The starting design is an antibody Fv that sits across a helix and a neighbouring loop of its target, a nuclear transport factor 2 family protein from Methanocorpusculum. All structures and binding effects here are model predictions, and experiments might show otherwise.

Target sequence: MPLSTQTKDQILTLLKKVETCARQGSFAGSEKIIAPDAVLFAPGIEQRGREQFSLKPLVFERSEVKGEGVIAWVSGECTSDGKPGRFSAVLRGTGHAWELVLLHIA

Starting design: VH: EVQLVQSGAEVKKPGSSVKVSCKASGYTFDVYNISWVRQAPGQGLEWMGEINISLDFAYYAQKFQGRVTITADESTSTAYMELSSLRSEDTAVYYCARVDQKLGYEDYWGQGTLVTVSS VL: NFMLTQPHSVSESPGKTVTISCTRSSGSIGSDSYQWYQQRPGSAPTTVIYRDNERPSGVPDRFSGSIDSSSNSASLTISGLKTEDEADYYCQSGDSSHTNTVFGGGTKLTVL

This is the structural model for those sequences.
Amino acid sequence: MPLSTQTKDQILTLLKKVETCARQGSFAGSEKIIAPDAVLFAPGIEQRGREQFSLKPLVFERSEVKGEGVIAWVSGECTSDGKPGRFSAVLRGTGHAWELVLLHIA
Amino acid sequence: EVQLVQSGAEVKKPGSSVKVSCKASGYTFDVYNISWVRQAPGQGLEWMGEINISLDFAYYAQKFQGRVTITADESTSTAYMELSSLRSEDTAVYYCARVDQKLGYEDYWGQGTLVTVSS
Amino acid sequence: NFMLTQPHSVSESPGKTVTISCTRSSGSIGSDSYQWYQQRPGSAPTTVIYRDNERPSGVPDRFSGSIDSSSNSASLTISGLKTEDEADYYCQSGDSSHTNTVFGGGTKLTVL
């Protein structure tokens, strides 16, 4: 079952919140959008658990959202610390909400 | 003590709009979603939509898309549901409910707001 | 989208056990978790089961939930029925692909 438009829009809005947290240097208040055991990969960085998340300023420039059932995946282009890059993300759904479980910035 | 207190009953004419409020207390408002569920007389529960307050993102049942708007005001810890172009079949009790989106259910409900649509 | 079908009514005597079914019309029942709500006349609903078989604090253990993949259904079982259990019962499931919630049509439980 492909994702509905409003589900894709919710996921994109969630990613905008991640951008805000990265820009502010704090993921305080992200517990409803990032899984407690989420994993972040970036060059030279592996962070396991939401409490460990620390990101340089990040902008998701172009995002393609796909999914099936309770799993969604996003791929696209980003700017990390002012430099162009690519990313992928995996999210899990509960019917009421989505949460990030994996973010990889390349 | 978590509480959701809704605005009072309303009598509306067809074609008009209604805006029901839901004031939350006893918890950190933006940590939980607020859903809106209605129940016509003698009928079952019907989910209308929900707002993720931390994302400021509302989403709706297909049936209500275009007629319902759900919003929240964090400064007053109040959620709102506005239903436009009212018809007699919109006569119902309208509930707000707090959603623990981690556990996946409505854990606290408001007392309900009766909206009667009659000519 | 899918529908959740419940029997319109069930009845049973005090002290006995009743089971209320909730059949999913399409897609696997195991794709989403199931909740059960109790609603007494004139009152807002309250949760008796979440995540298929979990009870909120204060709900007695005579309320239980289960999933049957072969019939594609969820069930609420109430043992040791009491007259205070007389109410309407609704099943509910999420629909993650639409970020949406589906309620069953409801079942009136009469305790004779």

Numbering is sequential along each chain. Heavy Asn33, Glu50, Tyr59 and Val99 surround His96 in the target loop. Heavy Leu55 and Phe57, in CDR-H2, lie along the target helix around Thr13, while light residues 97 to 99, in CDR-L3, hydrogen-bond to target Ser4, Gln6 and Thr7. Each trial modifies the best design so far, called the parent.

In trial 1, heavy D100L, introduced into the parent, produces a predicted loss in binding. Neither Asp nor Leu at this CDR-H3 position keeps a stable contact with the target, so the contacts do not explain the loss. The parent stays.

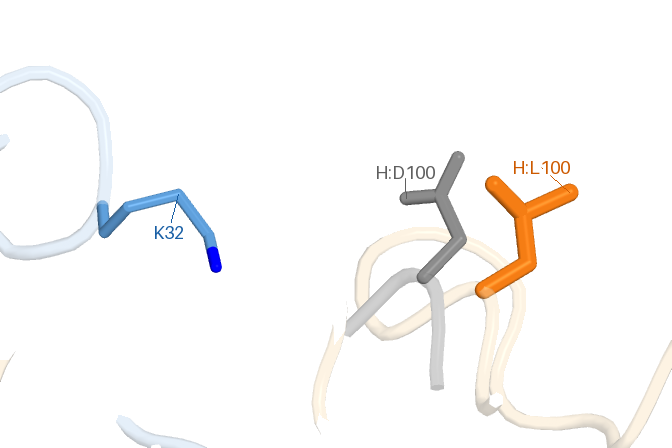
Heavy D100L is shown near target Lys32, with the old side chain gray, the new one orange and the target blue. Throughout, dashed lines are the polar contacts of just the one model drawn; only those that persist from model to model count as bonds in the text.

In trial 2, the expected effect of heavy Y59E + light S96T on affinity is strongly detrimental. In the parent, heavy Tyr59 rests against target Gln6 and light Ser96 against target Val70, and both hydrogen-bond to the target loop's backbone. The variant cannot be placed reliably, and neither substitution can be blamed alone.

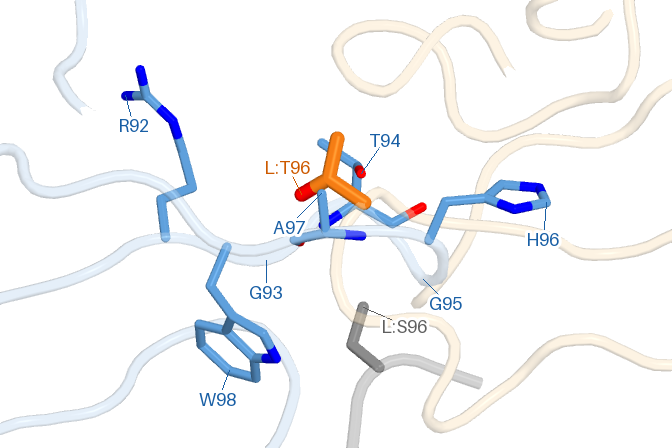
Light S96T is overlaid on the parent's pose beside target Arg92 to Trp98.

In trial 3, introducing heavy Q101P + light T99Q keeps predicted affinity about level. Heavy Pro101 gives up packing against target Lys32 and Ala97, while light Gln99 reaches target Gln10 and the His96 backbone. These changes may offset each other, and the parent is retained.

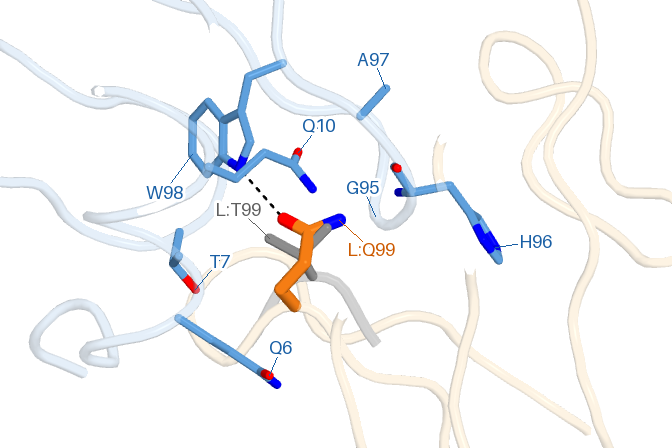
Light T99Q is shown with target Gln6, Thr7, Gln10, His96 and Trp98.

With heavy E50T + heavy V99S in trial 4, the modelled hold on the target loosens. Both positions lose touch with target His96, and heavy Asn33 and Tyr59 lose their bonds to its backbone. A new salt bridge from heavy Lys102 to target Glu99 apparently cannot make up for the opened pocket.

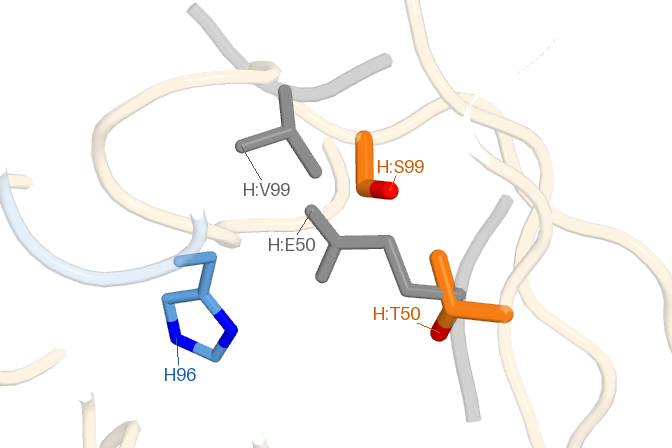
Heavy E50T + heavy V99S are shown with target His96.

In trial 5, heavy E50R + heavy G104R is predicted to be highly unfavorable for binding. Heavy Glu50 hydrogen-bonds to target His96 in the parent, and heavy Gly104 grazes it. Two long, positive side chains may crowd the histidine, though there is no dependable pose to confirm this.

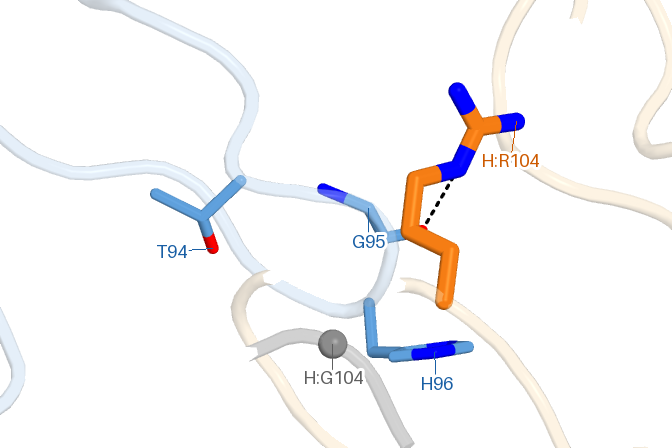
Heavy G104R is shown with target Thr94, Gly95 and His96.

In trial 6, light T99S raises computed binding greatly. Serine keeps the hydrogen bonds to target Thr7, trades one with Trp98 for one with Gln10, and settles against Gln6. Light Ser97 also gains contact with target Leu3. Removing threonine's methyl group probably lets CDR-L3 fit the helix more closely. This variant becomes the parent.

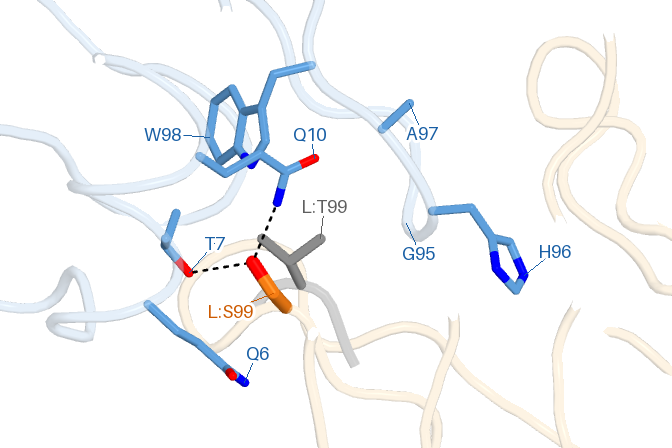
Light T99S is shown with target Gln6, Thr7, Gln10 and Trp98.

Introduced into this parent in trial 7, heavy F57N + light S31Y produces a large predicted loss in binding. Heavy Phe57 covers target Asp9, Gln10 and Thr13, whereas light Ser31 only brushes target Val70. Lost aromatic packing or added bulk could be responsible, but the variant's placement is too uncertain to tell.

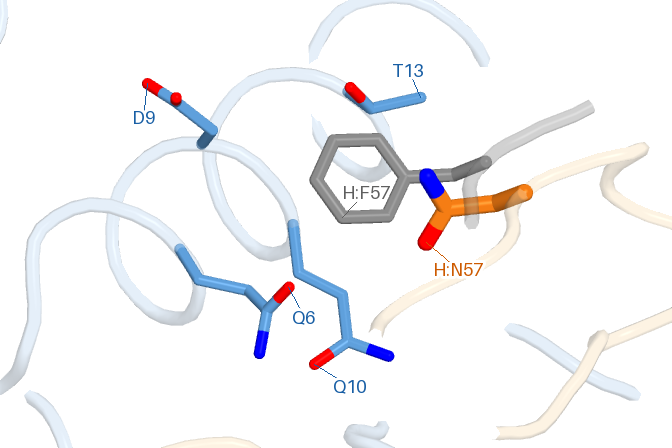
Heavy F57N is shown with target Gln6, Asp9, Gln10 and Thr13.

In trial 8, the computed effect of heavy N33T + light S97M on affinity is detrimental. Light Met97 keeps its backbone bonds and adds packing along target Gly67 to Gly69, but heavy Thr33 lacks asparagine's bond to the target His96 backbone. That bond may matter more than the extra surface.

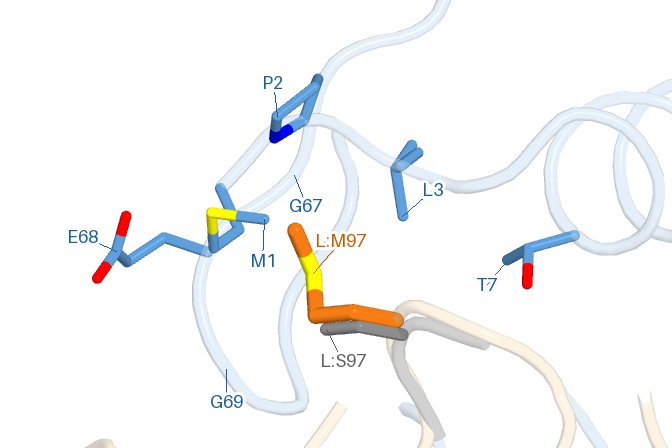
Light S97M is shown with target Leu3, Thr7 and Gly67 to Gly69.

In trial 9, introducing heavy V31S + light G94V raises predicted affinity. Light Val94 lies against target Gly95 and His96, where glycine hardly reaches the loop. Heavy Ser31 keeps a backbone bond to target Lys32 without valine's packing, and light Ser96 loses some packing too. Filling space beside the loop plausibly helps, though it is not tested alone. Both substitutions are carried forward.

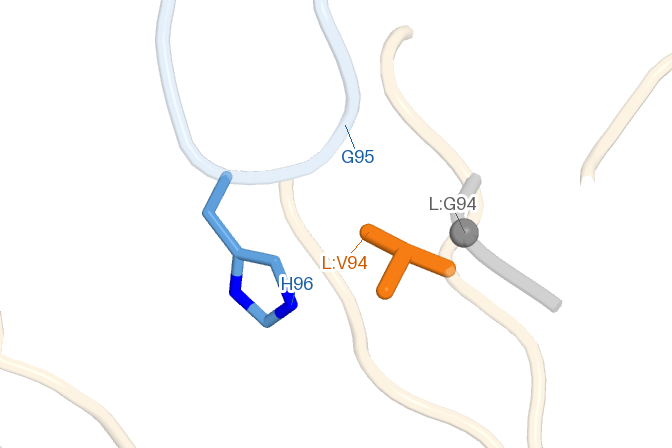
Light G94V is shown with target Gly95 and His96.

With light H98N + light S99Y in trial 10, the predicted hold loosens sharply. Light Tyr99 lies against target Gly93, Gly95 and Trp98, abandoning serine's bonds to Gln6, Thr7 and Gln10. Light Asn98 only skims target Ser4 and Thr7. New packing seems a poor replacement for this hydrogen-bond network.

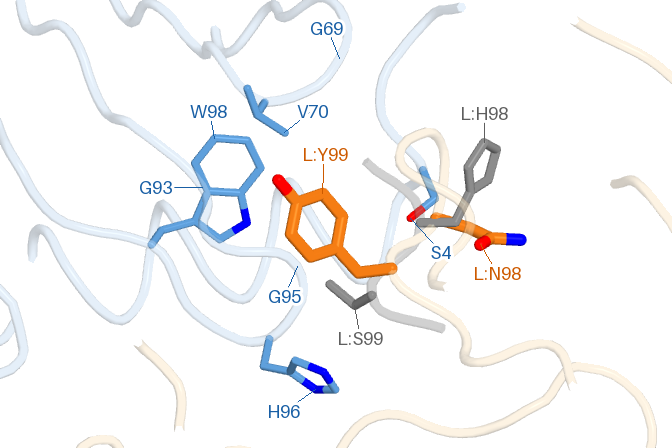
Light H98N + light S99Y are shown with target Ser4, Gly93, Gly95 and Trp98.

In trial 11, heavy S54F + light N100V is modelled as favorable for binding. Heavy Ser54 offers only a backbone bond to target Lys17, whereas phenylalanine nestles among target Lys17, Gly29, Lys32 and Ile33. Isoleucine and the hydrocarbon stems of lysines make a suitable surface for a ring. Light Val100 gains only a glancing contact with target Gln6, but may contribute. Both join the parent.

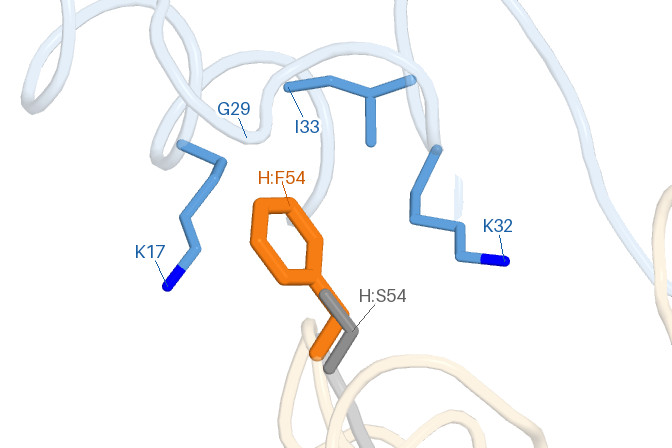
Heavy S54F is shown with target Lys17, Gly29, Lys32 and Ile33.

In trial 12, heavy E50D + light S99D lowers predicted binding. The shorter heavy Asp50 still hydrogen-bonds to target His96 but no longer packs against it. Light Asp99 keeps serine's hydrogen bonds, while light Ser97 loses one to target Ser4. Looser packing or the cost of burying a charge could explain the decline.

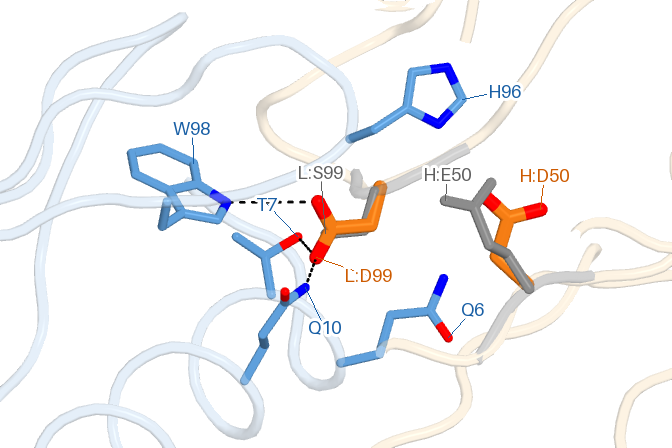
Heavy E50D + light S99D are shown with target Thr7, Gln10, His96 and Trp98.

Introduced into the parent in trial 13, heavy N33T + light S99Q produces a computed loss in binding. Heavy position 33 again loses its bond to target His96. Light Gln99 bonds to the target loop at His96 and to Trp98, but releases target Gln6 and Gln10. A new salt bridge between heavy Asp30 and target Lys32 does not rescue the pair.

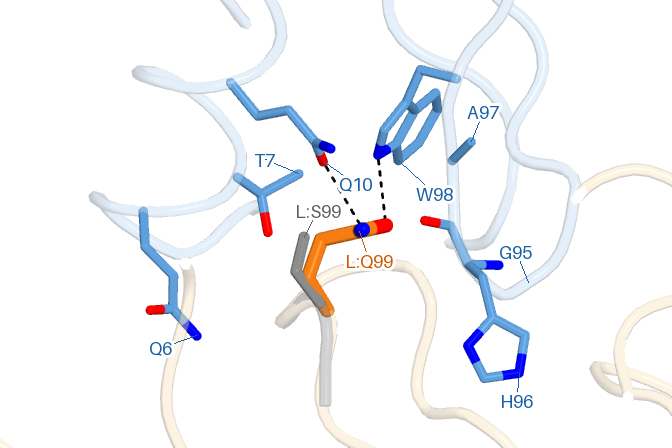
Light S99Q is shown with target Gln6, Thr7, Gln10, His96 and Trp98.

In trial 14, the expected effect of heavy F54K + light S97D on affinity is severely detrimental. No trustworthy pose emerges. Judging from the parent, lysine would replace aromatic packing with a positive charge near target Lys17 and Lys32, and aspartate would sit beside the nonpolar target Met1 and Leu3. Either could be costly.

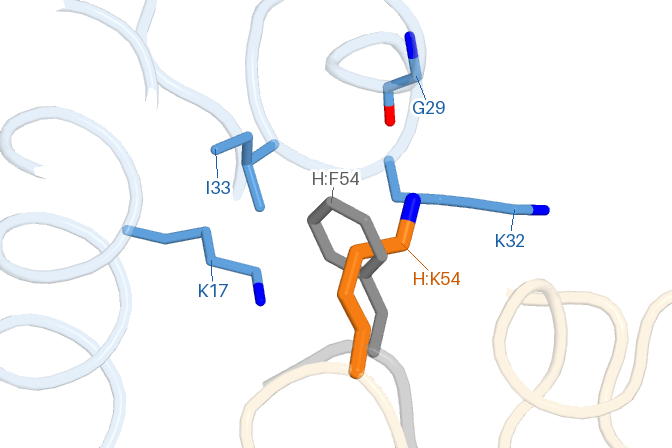
Heavy F54K is overlaid on the parent's pose with target Lys17, Gly29, Lys32 and Ile33.

In trial 15, introducing light V94Q keeps predicted affinity roughly where it is. Glutamine preserves the packing against target Gly95 and His96 and adds a hydrogen bond to the histidine. That bond may only repay the cost of stripping water from the amide. The parent keeps valine.

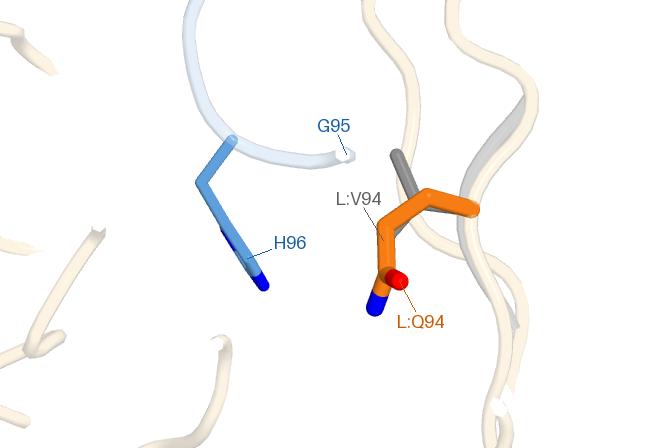
Light V94Q is shown with target Gly95 and His96.

With heavy S31Q in trial 16, the modelled hold is essentially unchanged. Glutamine packs against target Lys32 and makes a backbone bond to it, where serine now has only a faint contact. These contacts appear to be worth little, and serine stays.

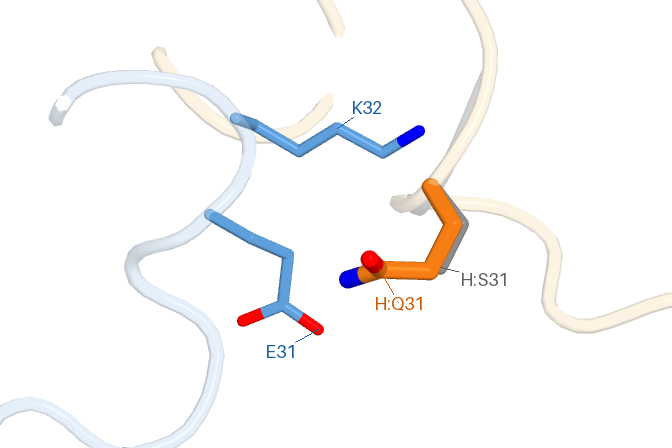
Heavy S31Q is shown with target Glu31 and Lys32.

In trial 17, light V94S is predicted to be about neutral for binding. Serine still meets target Gly95 but leaves His96, while light Ser96 gains contacts with target Thr7 and Trp98. Valine's contact with the histidine therefore seems dispensable or replaceable. The parent is kept.

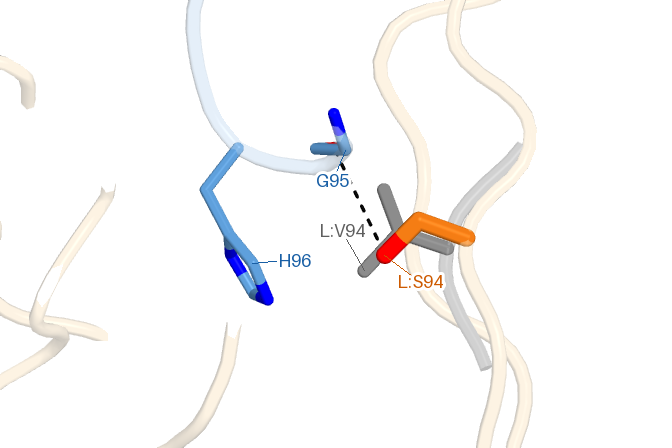
Light V94S is shown with target Gly95 and His96.

In trial 18, heavy N33T + heavy V99N lowers computed binding. Target His96 loses both the backbone bond from heavy Asn33 and the nonpolar support of heavy Val99. A new hydrogen bond from light Thr101 apparently falls short of replacing them.

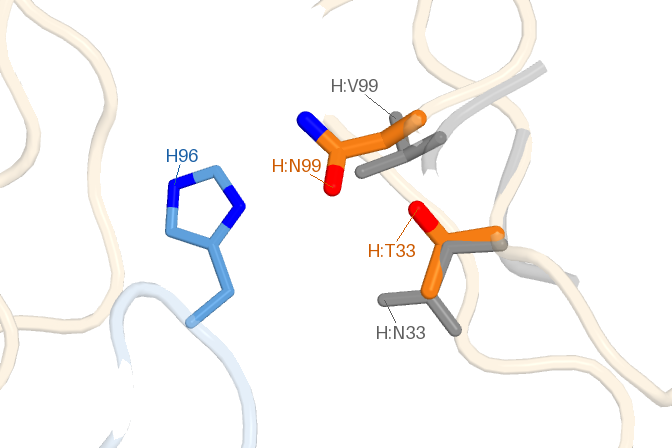
Heavy N33T + heavy V99N are shown with target His96.

The best design overall comes from trial 11 and carries heavy V31S + heavy S54F + light G94V + light T99S + light N100V. It is predicted to bind far better than the start, with a confidently modelled interface.

Final design: VH: EVQLVQSGAEVKKPGSSVKVSCKASGYTFDSYNISWVRQAPGQGLEWMGEINIFLDFAYYAQKFQGRVTITADESTSTAYMELSSLRSEDTAVYYCARVDQKLGYEDYWGQGTLVTVSS VL: NFMLTQPHSVSESPGKTVTISCTRSSGSIGSDSYQWYQQRPGSAPTTVIYRDNERPSGVPDRFSGSIDSSSNSASLTISGLKTEDEADYYCQSVDSSHSVTVFGGGTKLTVL

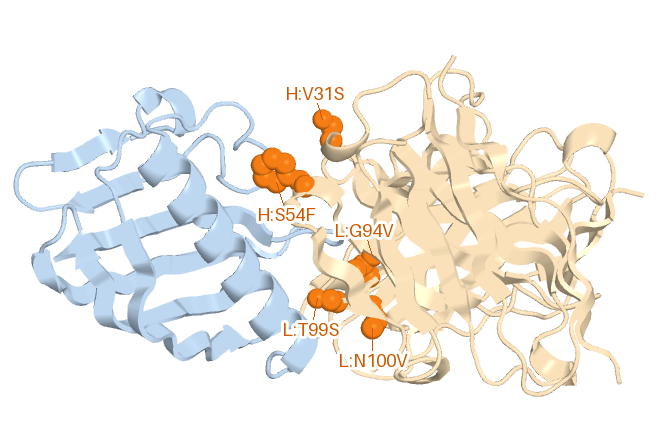
The final complex is shown with the target pale blue, the binder pale orange and the side chains that differ from the start as orange spheres.

Against this target, the predictions favor a close enclosure of target His96, with hydrogen bonds from heavy Asn33, Glu50 and Tyr59 and nonpolar packing from heavy Val99. Along the target helix, they favor aromatic or aliphatic side chains, as in heavy Phe54, Leu55 and Phe57. In CDR-L3, they favor intact backbone bonds to target Ser4, Gln6 and Thr7 and a small hydroxyl side chain at light 99, the only gain traced to a single substitution. Light 94 accepts valine, glutamine or serine, and heavy 31 accepts serine or glutamine.

The predictions disfavor replacing heavy Asp100 with leucine, even though it makes no lasting contact. On the less certain evidence of paired substitutions, they also argue against shortening or crowding the side chains around target His96, removing the CDR-H2 aromatic rings, and putting bulk or negative charge at light 97 or 99.